The target was a Cro/CI family transcriptional regulator from Vibrio.

Target sequence: MNKLREFLNGLSPIDQSQFATDCGTTIASLRTAISKKSKLGAALCMKIEVQSHQKVTRLDLLSTTDCLAIWPNEFNRSNLELNL

Starting antibody Fv, numbered sequentially along each chain: VH: EVQLVESGAEVKKPGASVKVSCKASGYNFTVGEIHWVRQAPGQRLEWMGWINPLIDITKYSQKFQDRVTITRDTSASTAYMELSSLRSEDTAIYYCARYVVYLDDDTESTETIEEWYWGQGTLVTVSS VL: QSALTQPASVSGSPGQSITISCTGTSSDVGSLNYVSWFQQHPGKAPKLMLYDVSKRPSGVSSRFSGSKSGNTASLTISGLQAEDEADYYCSSLTISSKLVFGGGTKLTVL

All structures were computed, and the effects on binding are predictions that have not been tested by experiment.

The first variant carried heavy-chain V100S in CDR-H3, and predicted affinity fell. In the starting design, which served as the template, V100 lay against target N9. With serine there, the antibody could not be placed reliably on the target. The branched, nonpolar valine may have covered N9 or supported the loop in a way that a small hydroxyl side chain could not.

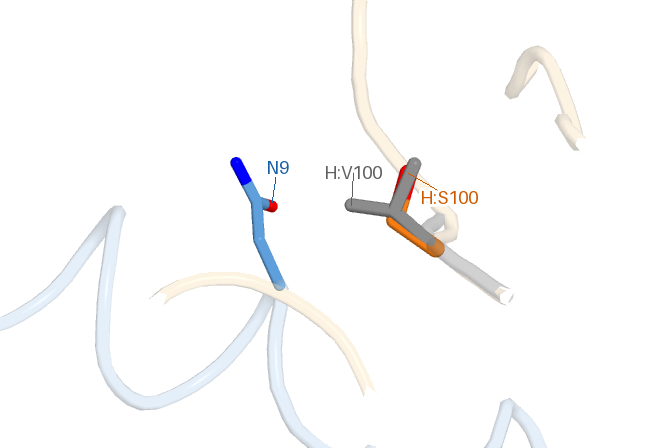
Heavy-chain V100S beside target N9, with the old side chain in gray, the new one in orange and the target in blue. The close-ups each come from a single predicted structure, whose polar contacts are dashed; the description keeps to bonds found in a majority of the models.

Light-chain L93F, in CDR-L3, was disfavored by the calculation. The leucine had rested on target P13 and I14, a nonpolar patch at the start of a helix. Phenylalanine is also hydrophobic, but its rigid ring may have been too bulky for the space. The modeled complex was too uncertain to confirm this.

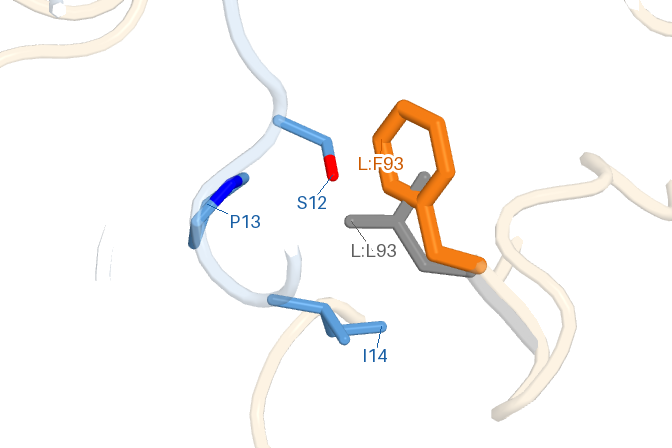
Light-chain L93F, laid onto the earlier design's pose, with target S12, P13 and I14.

When heavy-chain V101N and L103M were made together in CDR-H3, predicted affinity rose. V101 had simply leaned on target P13. Asparagine kept that contact and added hydrogen bonds to target Q16, including one through the backbone. L103 had spanned target R31, I34 and S35, whereas methionine retained only R31. The new polar contacts offered a plausible explanation, although the pairing left each edit's contribution unknown. This variant became the template.

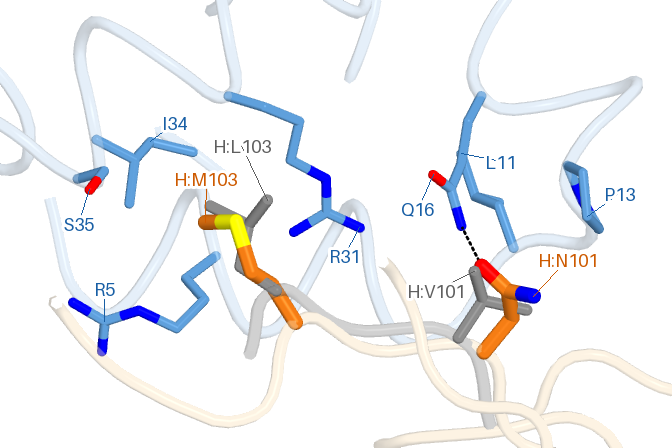
Heavy-chain V101N and L103M among target residues including P13, Q16, R31, I34 and S35.

Heavy-chain T107S combined with light-chain L32E was predicted to destabilize the complex severely. T107, in CDR-H3, had formed a backbone hydrogen bond to target S35, while L32, in CDR-L1, only grazed target I14. No dependable binding geometry emerged for the variant. Serine could in principle have made the same backbone bond, but losing a methyl group may have loosened the loop. A glutamate near nonpolar I14 and acidic D15 of the target was an equally possible cause.

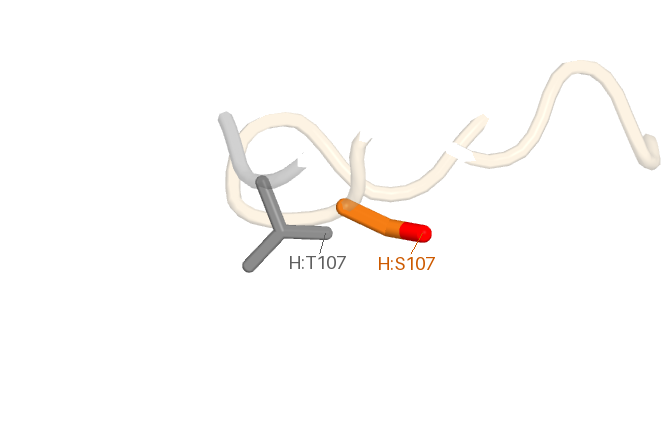
Heavy-chain T107S, with no target residue near enough to be drawn.

With heavy-chain L54P in CDR-H2, predicted affinity dropped sharply. The leucine had sat against target F7 and K55, and the proline variant found no well-defined position on the target. Proline restricts the backbone and lacks an amide hydrogen, so it may have distorted the loop that faced these residues.

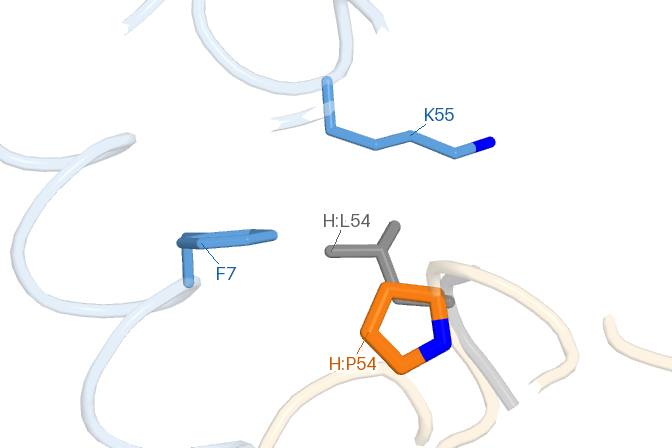
Heavy-chain L54P near target F7 and K55.

The next variant paired heavy-chain N52L with light-chain L32F and was strongly disfavored by the calculation. N52, in CDR-H2, had hydrogen-bonded to the backbone of target G10, and L32 had made only marginal contact with target I14. The new contacts could not be modeled with confidence. A leucine side chain cannot satisfy an exposed backbone polar group, which suggested one cause, but the larger ring at light-chain position 32 may also have interfered.

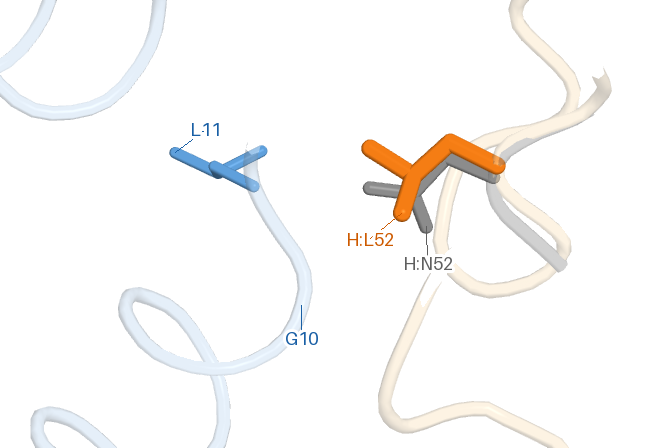
Heavy-chain N52L beside target G10 and L11.

Light-chain L93F was tried again, now on the template containing heavy-chain N101 and M103, and predicted affinity decreased markedly. Here L93 lay against target P13, and its replacement once more left the antibody's placement uncertain. The same direction of change in two backgrounds supported the idea that this site had little room for an aromatic ring.

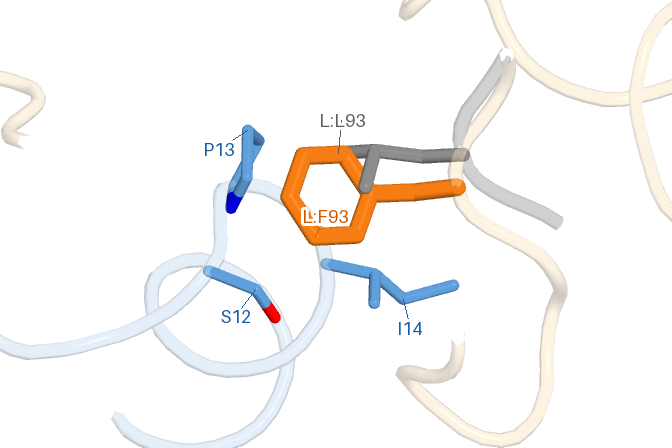
Light-chain L93F with target S12, P13 and I14.

Light-chain L93I and S97A, both in CDR-L3, together produced a large fall in predicted affinity. The template had placed L93 on target P13 and hydrogen-bonded S97 to target S12 and D15. The variant gave no trustworthy model of the complex. Alanine removed the hydroxyl suited to those polar partners, while isoleucine moved the side-chain branch closer to the backbone. Either the lost bonds or the altered shape could have been responsible.

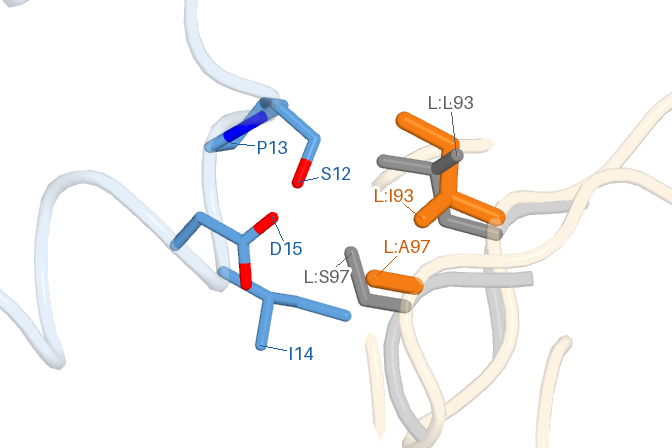
Light-chain L93I and S97A facing target S12, P13, I14 and D15.

The combination of heavy-chain E33Q and L54N was predicted to stabilize the complex. E33, in CDR-H1, had hydrogen-bonded to the backbone of target S12, but at the price of holding a negative charge near target D15. Glutamine gave up both the bond and the like-charge pairing, and merely brushed target G10, L11 and S12. At position 54, leucine's packing against target F7 and K55 gave way to a backbone hydrogen bond with K55. Heavy-chain Y99 also lost contact with target P13. Relief of repulsion, the new bond or both may have outweighed the losses, and the two edits entered the template.

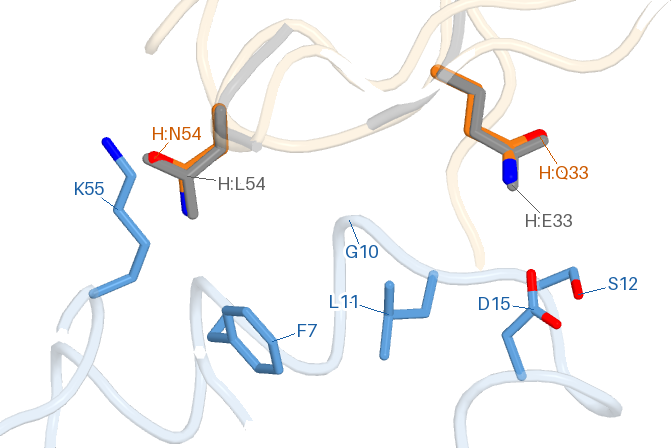
Heavy-chain E33Q and L54N with target F7, G10, L11, S12, D15 and K55.

Heavy-chain V31I, in CDR-H1, left predicted affinity essentially unchanged. Isoleucine lay against target E6 and N9 just as valine had. The extra carbon was accommodated but reached no new partner, and the template kept V31.

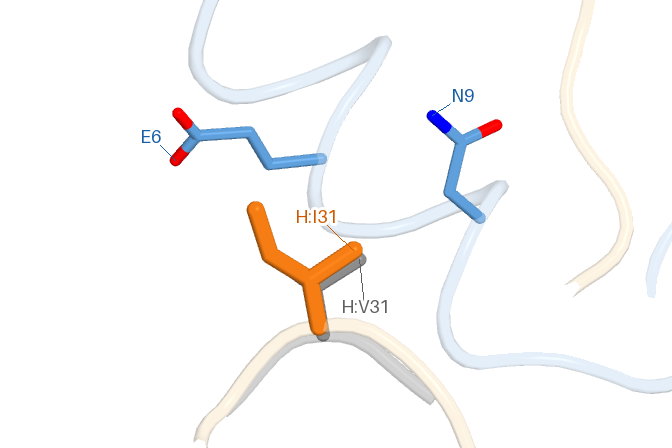
Heavy-chain V31I against target E6 and N9.

With heavy-chain Y102R in CDR-H3, predicted affinity increased substantially. Tyrosine and arginine both lay against target N9, and the contact changes appeared in other residues of the loop. Heavy-chain N101 gained a backbone-to-backbone hydrogen bond with N9 while giving up a hydrogen bond to target Q16. Heavy-chain M103 reached target I34, and heavy-chain T110 settled against target R31. Arginine formed no salt bridge with the target, so its benefit was probably indirect, perhaps because its flexible side chain let the loop seat more closely. R102 was carried forward in the new template.

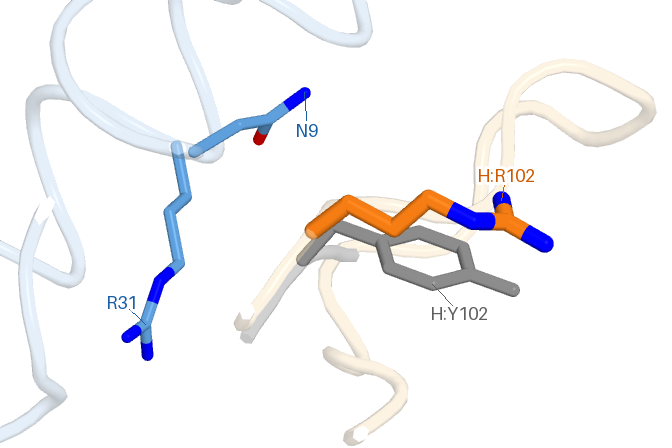
Heavy-chain Y102R near target N9 and R31.

The calculation strongly disfavored heavy-chain Q33V together with N101Q. Q33 had only skimmed target G10, L11 and S12, whereas N101 had rested on target P13 and made backbone hydrogen bonds with N9 and Q16. The variant could not be positioned with any certainty. Glutamine preserved the amide at position 101 but extended it by one carbon, possibly too far for a closely fitted loop. Valine at position 33, beside a polar stretch of target backbone, could also have contributed.

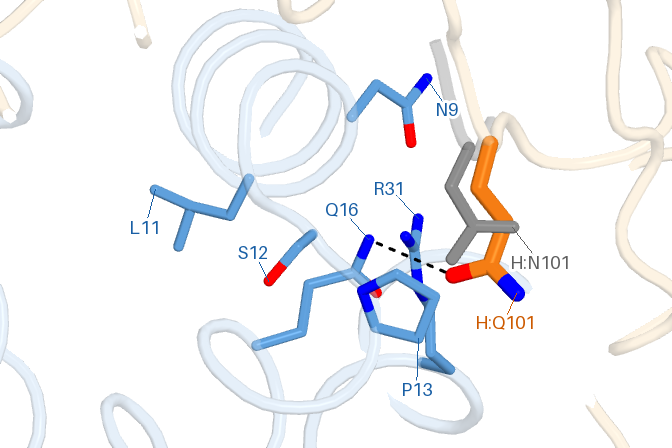
Heavy-chain N101Q among target residues including N9, P13 and Q16.

Introducing heavy-chain Y99R and E108R into CDR-H3 lowered predicted affinity steeply. Y99 had lain against target S12, and E108 had formed a backbone hydrogen bond to target S35. Neither arginine held a steady contact, and the antibody shifted on the target. Heavy-chain N52 lost its bond to G10, heavy-chain D105 its salt bridge with R5, and light-chain L93 its contact with I14. Added positive charge may have suited a surface bearing R5 and R31 poorly, or the edits may have reshaped the loop.

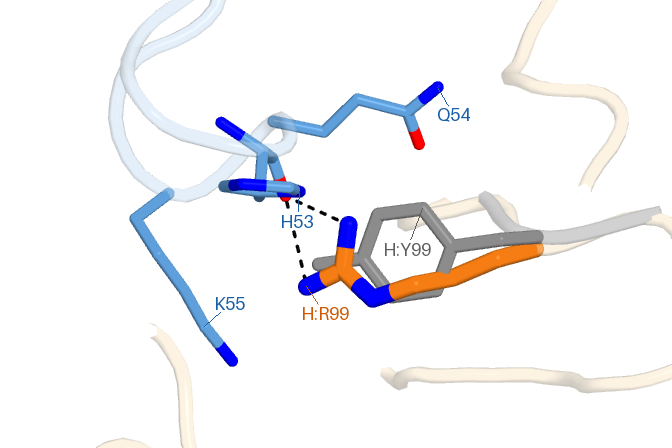
Heavy-chain Y99R with target H53, Q54 and K55, the old binder laid onto the new pose.

Heavy-chain N101V and S109I, made together, were predicted to destabilize the complex greatly. The restored valine kept the contact with target P13 and the backbone bond to Q16, but the backbone bonds from heavy-chain positions 101 and 103 to target N9 both disappeared. S109 had lightly touched target S35, and isoleucine found no lasting partner. Heavy-chain Y99 regained target P13, evidently without compensating. The result was consistent with asparagine helping to align the loop along N9, although S109I could have shared in the loss.

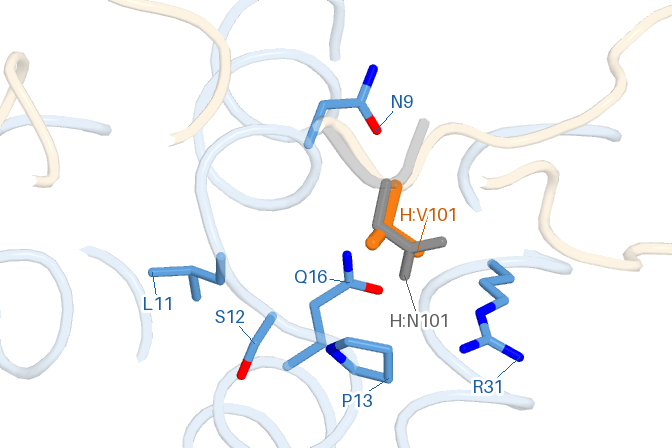
Heavy-chain N101V among target residues including N9, P13 and Q16.

Predicted affinity held about level with heavy-chain T110I in CDR-H3. Threonine had rested on target R31, and isoleucine kept that contact while extending to target A28. The added nonpolar contact brought no clear advantage, so T110 stayed in the template.

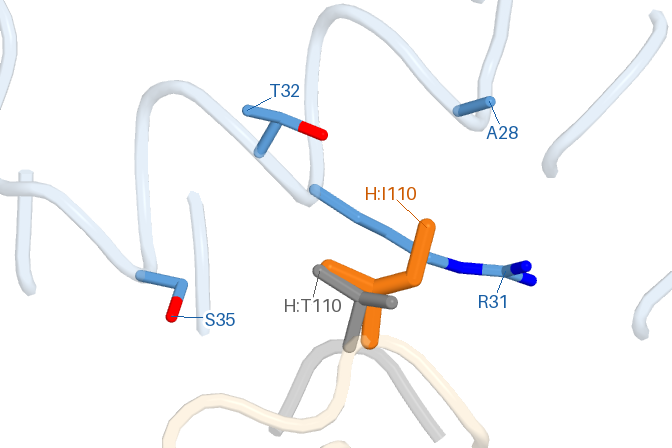
Heavy-chain T110I near target A28, R31, T32 and S35.

For heavy-chain N54R, predicted affinity decreased. N54 had lain against target K55 and formed a backbone hydrogen bond with it. Arginine instead packed against target E6 and F7 and made a salt bridge with E6, but also brought its charge close to target K3. Elsewhere, heavy-chain Y99 lost target S12, and heavy-chain M103 lost its backbone bond to N9. The salt bridge apparently did not repay the repulsion and the forfeited contacts.

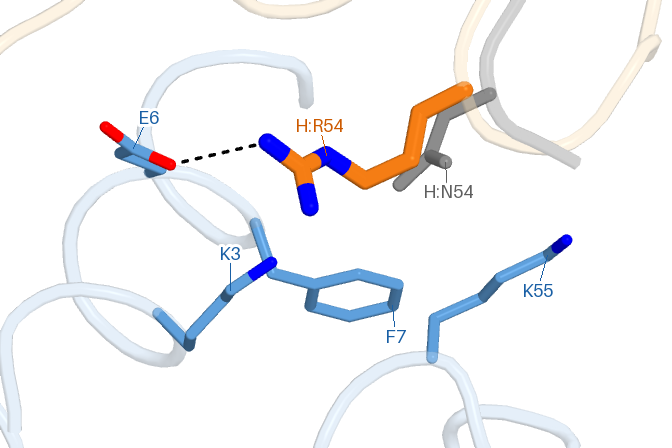
Heavy-chain N54R with target K3, E6, F7 and K55.

The best design overall was the template established by Y102R. It carried heavy-chain E33Q, L54N, V101N, Y102R and L103M with an unchanged light chain. Its interface was modeled with confidence, and its predicted affinity was far above that of the starting design.

Final sequence: VH: EVQLVESGAEVKKPGASVKVSCKASGYNFTVGQIHWVRQAPGQRLEWMGWINPNIDITKYSQKFQDRVTITRDTSASTAYMELSSLRSEDTAIYYCARYVNRMDDDTESTETIEEWYWGQGTLVTVSS VL: QSALTQPASVSGSPGQSITISCTGTSSDVGSLNYVSWFQQHPGKAPKLMLYDVSKRPSGVSSRFSGSKSGNTASLTISGLQAEDEADYYCSSLTISSKLVFGGGTKLTVL

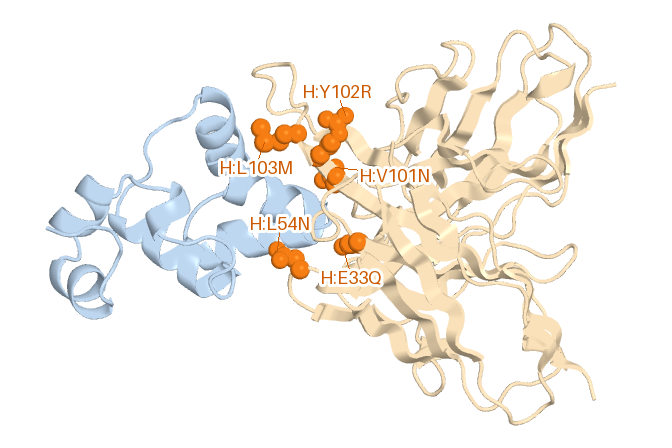
The final complex, with the target in pale blue, the binder in pale orange and side chains that differ from the start as orange spheres.

Taken together, the predictions favored a CDR-H3 fitted closely around target N9, P13 and Q16. In the heavy chain, this meant nonpolar valine at 100, a short amide at 101 and arginine rather than tyrosine at 102, with backbone bonds from 101 and 103 to N9. M103 covered target R31, I34 and S35, acidic D105 paired with R5, Y99 rested on S12, and E108 made a backbone bond to S35. Around this center, the preferred design placed heavy-chain asparagines at 52 and 54 to meet G10 and K55, and neutral glutamine at 33 near D15. In the light chain, Y34 and L93 supplied nonpolar cover for P13 and I14, and the S97 hydroxyl served S12 and D15.

The calculations argued against serine at heavy-chain 100, proline or arginine at heavy-chain 54, and phenylalanine at light-chain 93. Less certainly, because the edits came in pairs, they discouraged removing the polar groups at heavy-chain 52 and light-chain 97, replacing heavy-chain N101 or light-chain L32, and adding arginines at heavy-chain 99 and 108. Extra hydrophobic bulk at heavy-chain 31 or 110 was tolerated but offered no clear predicted gain.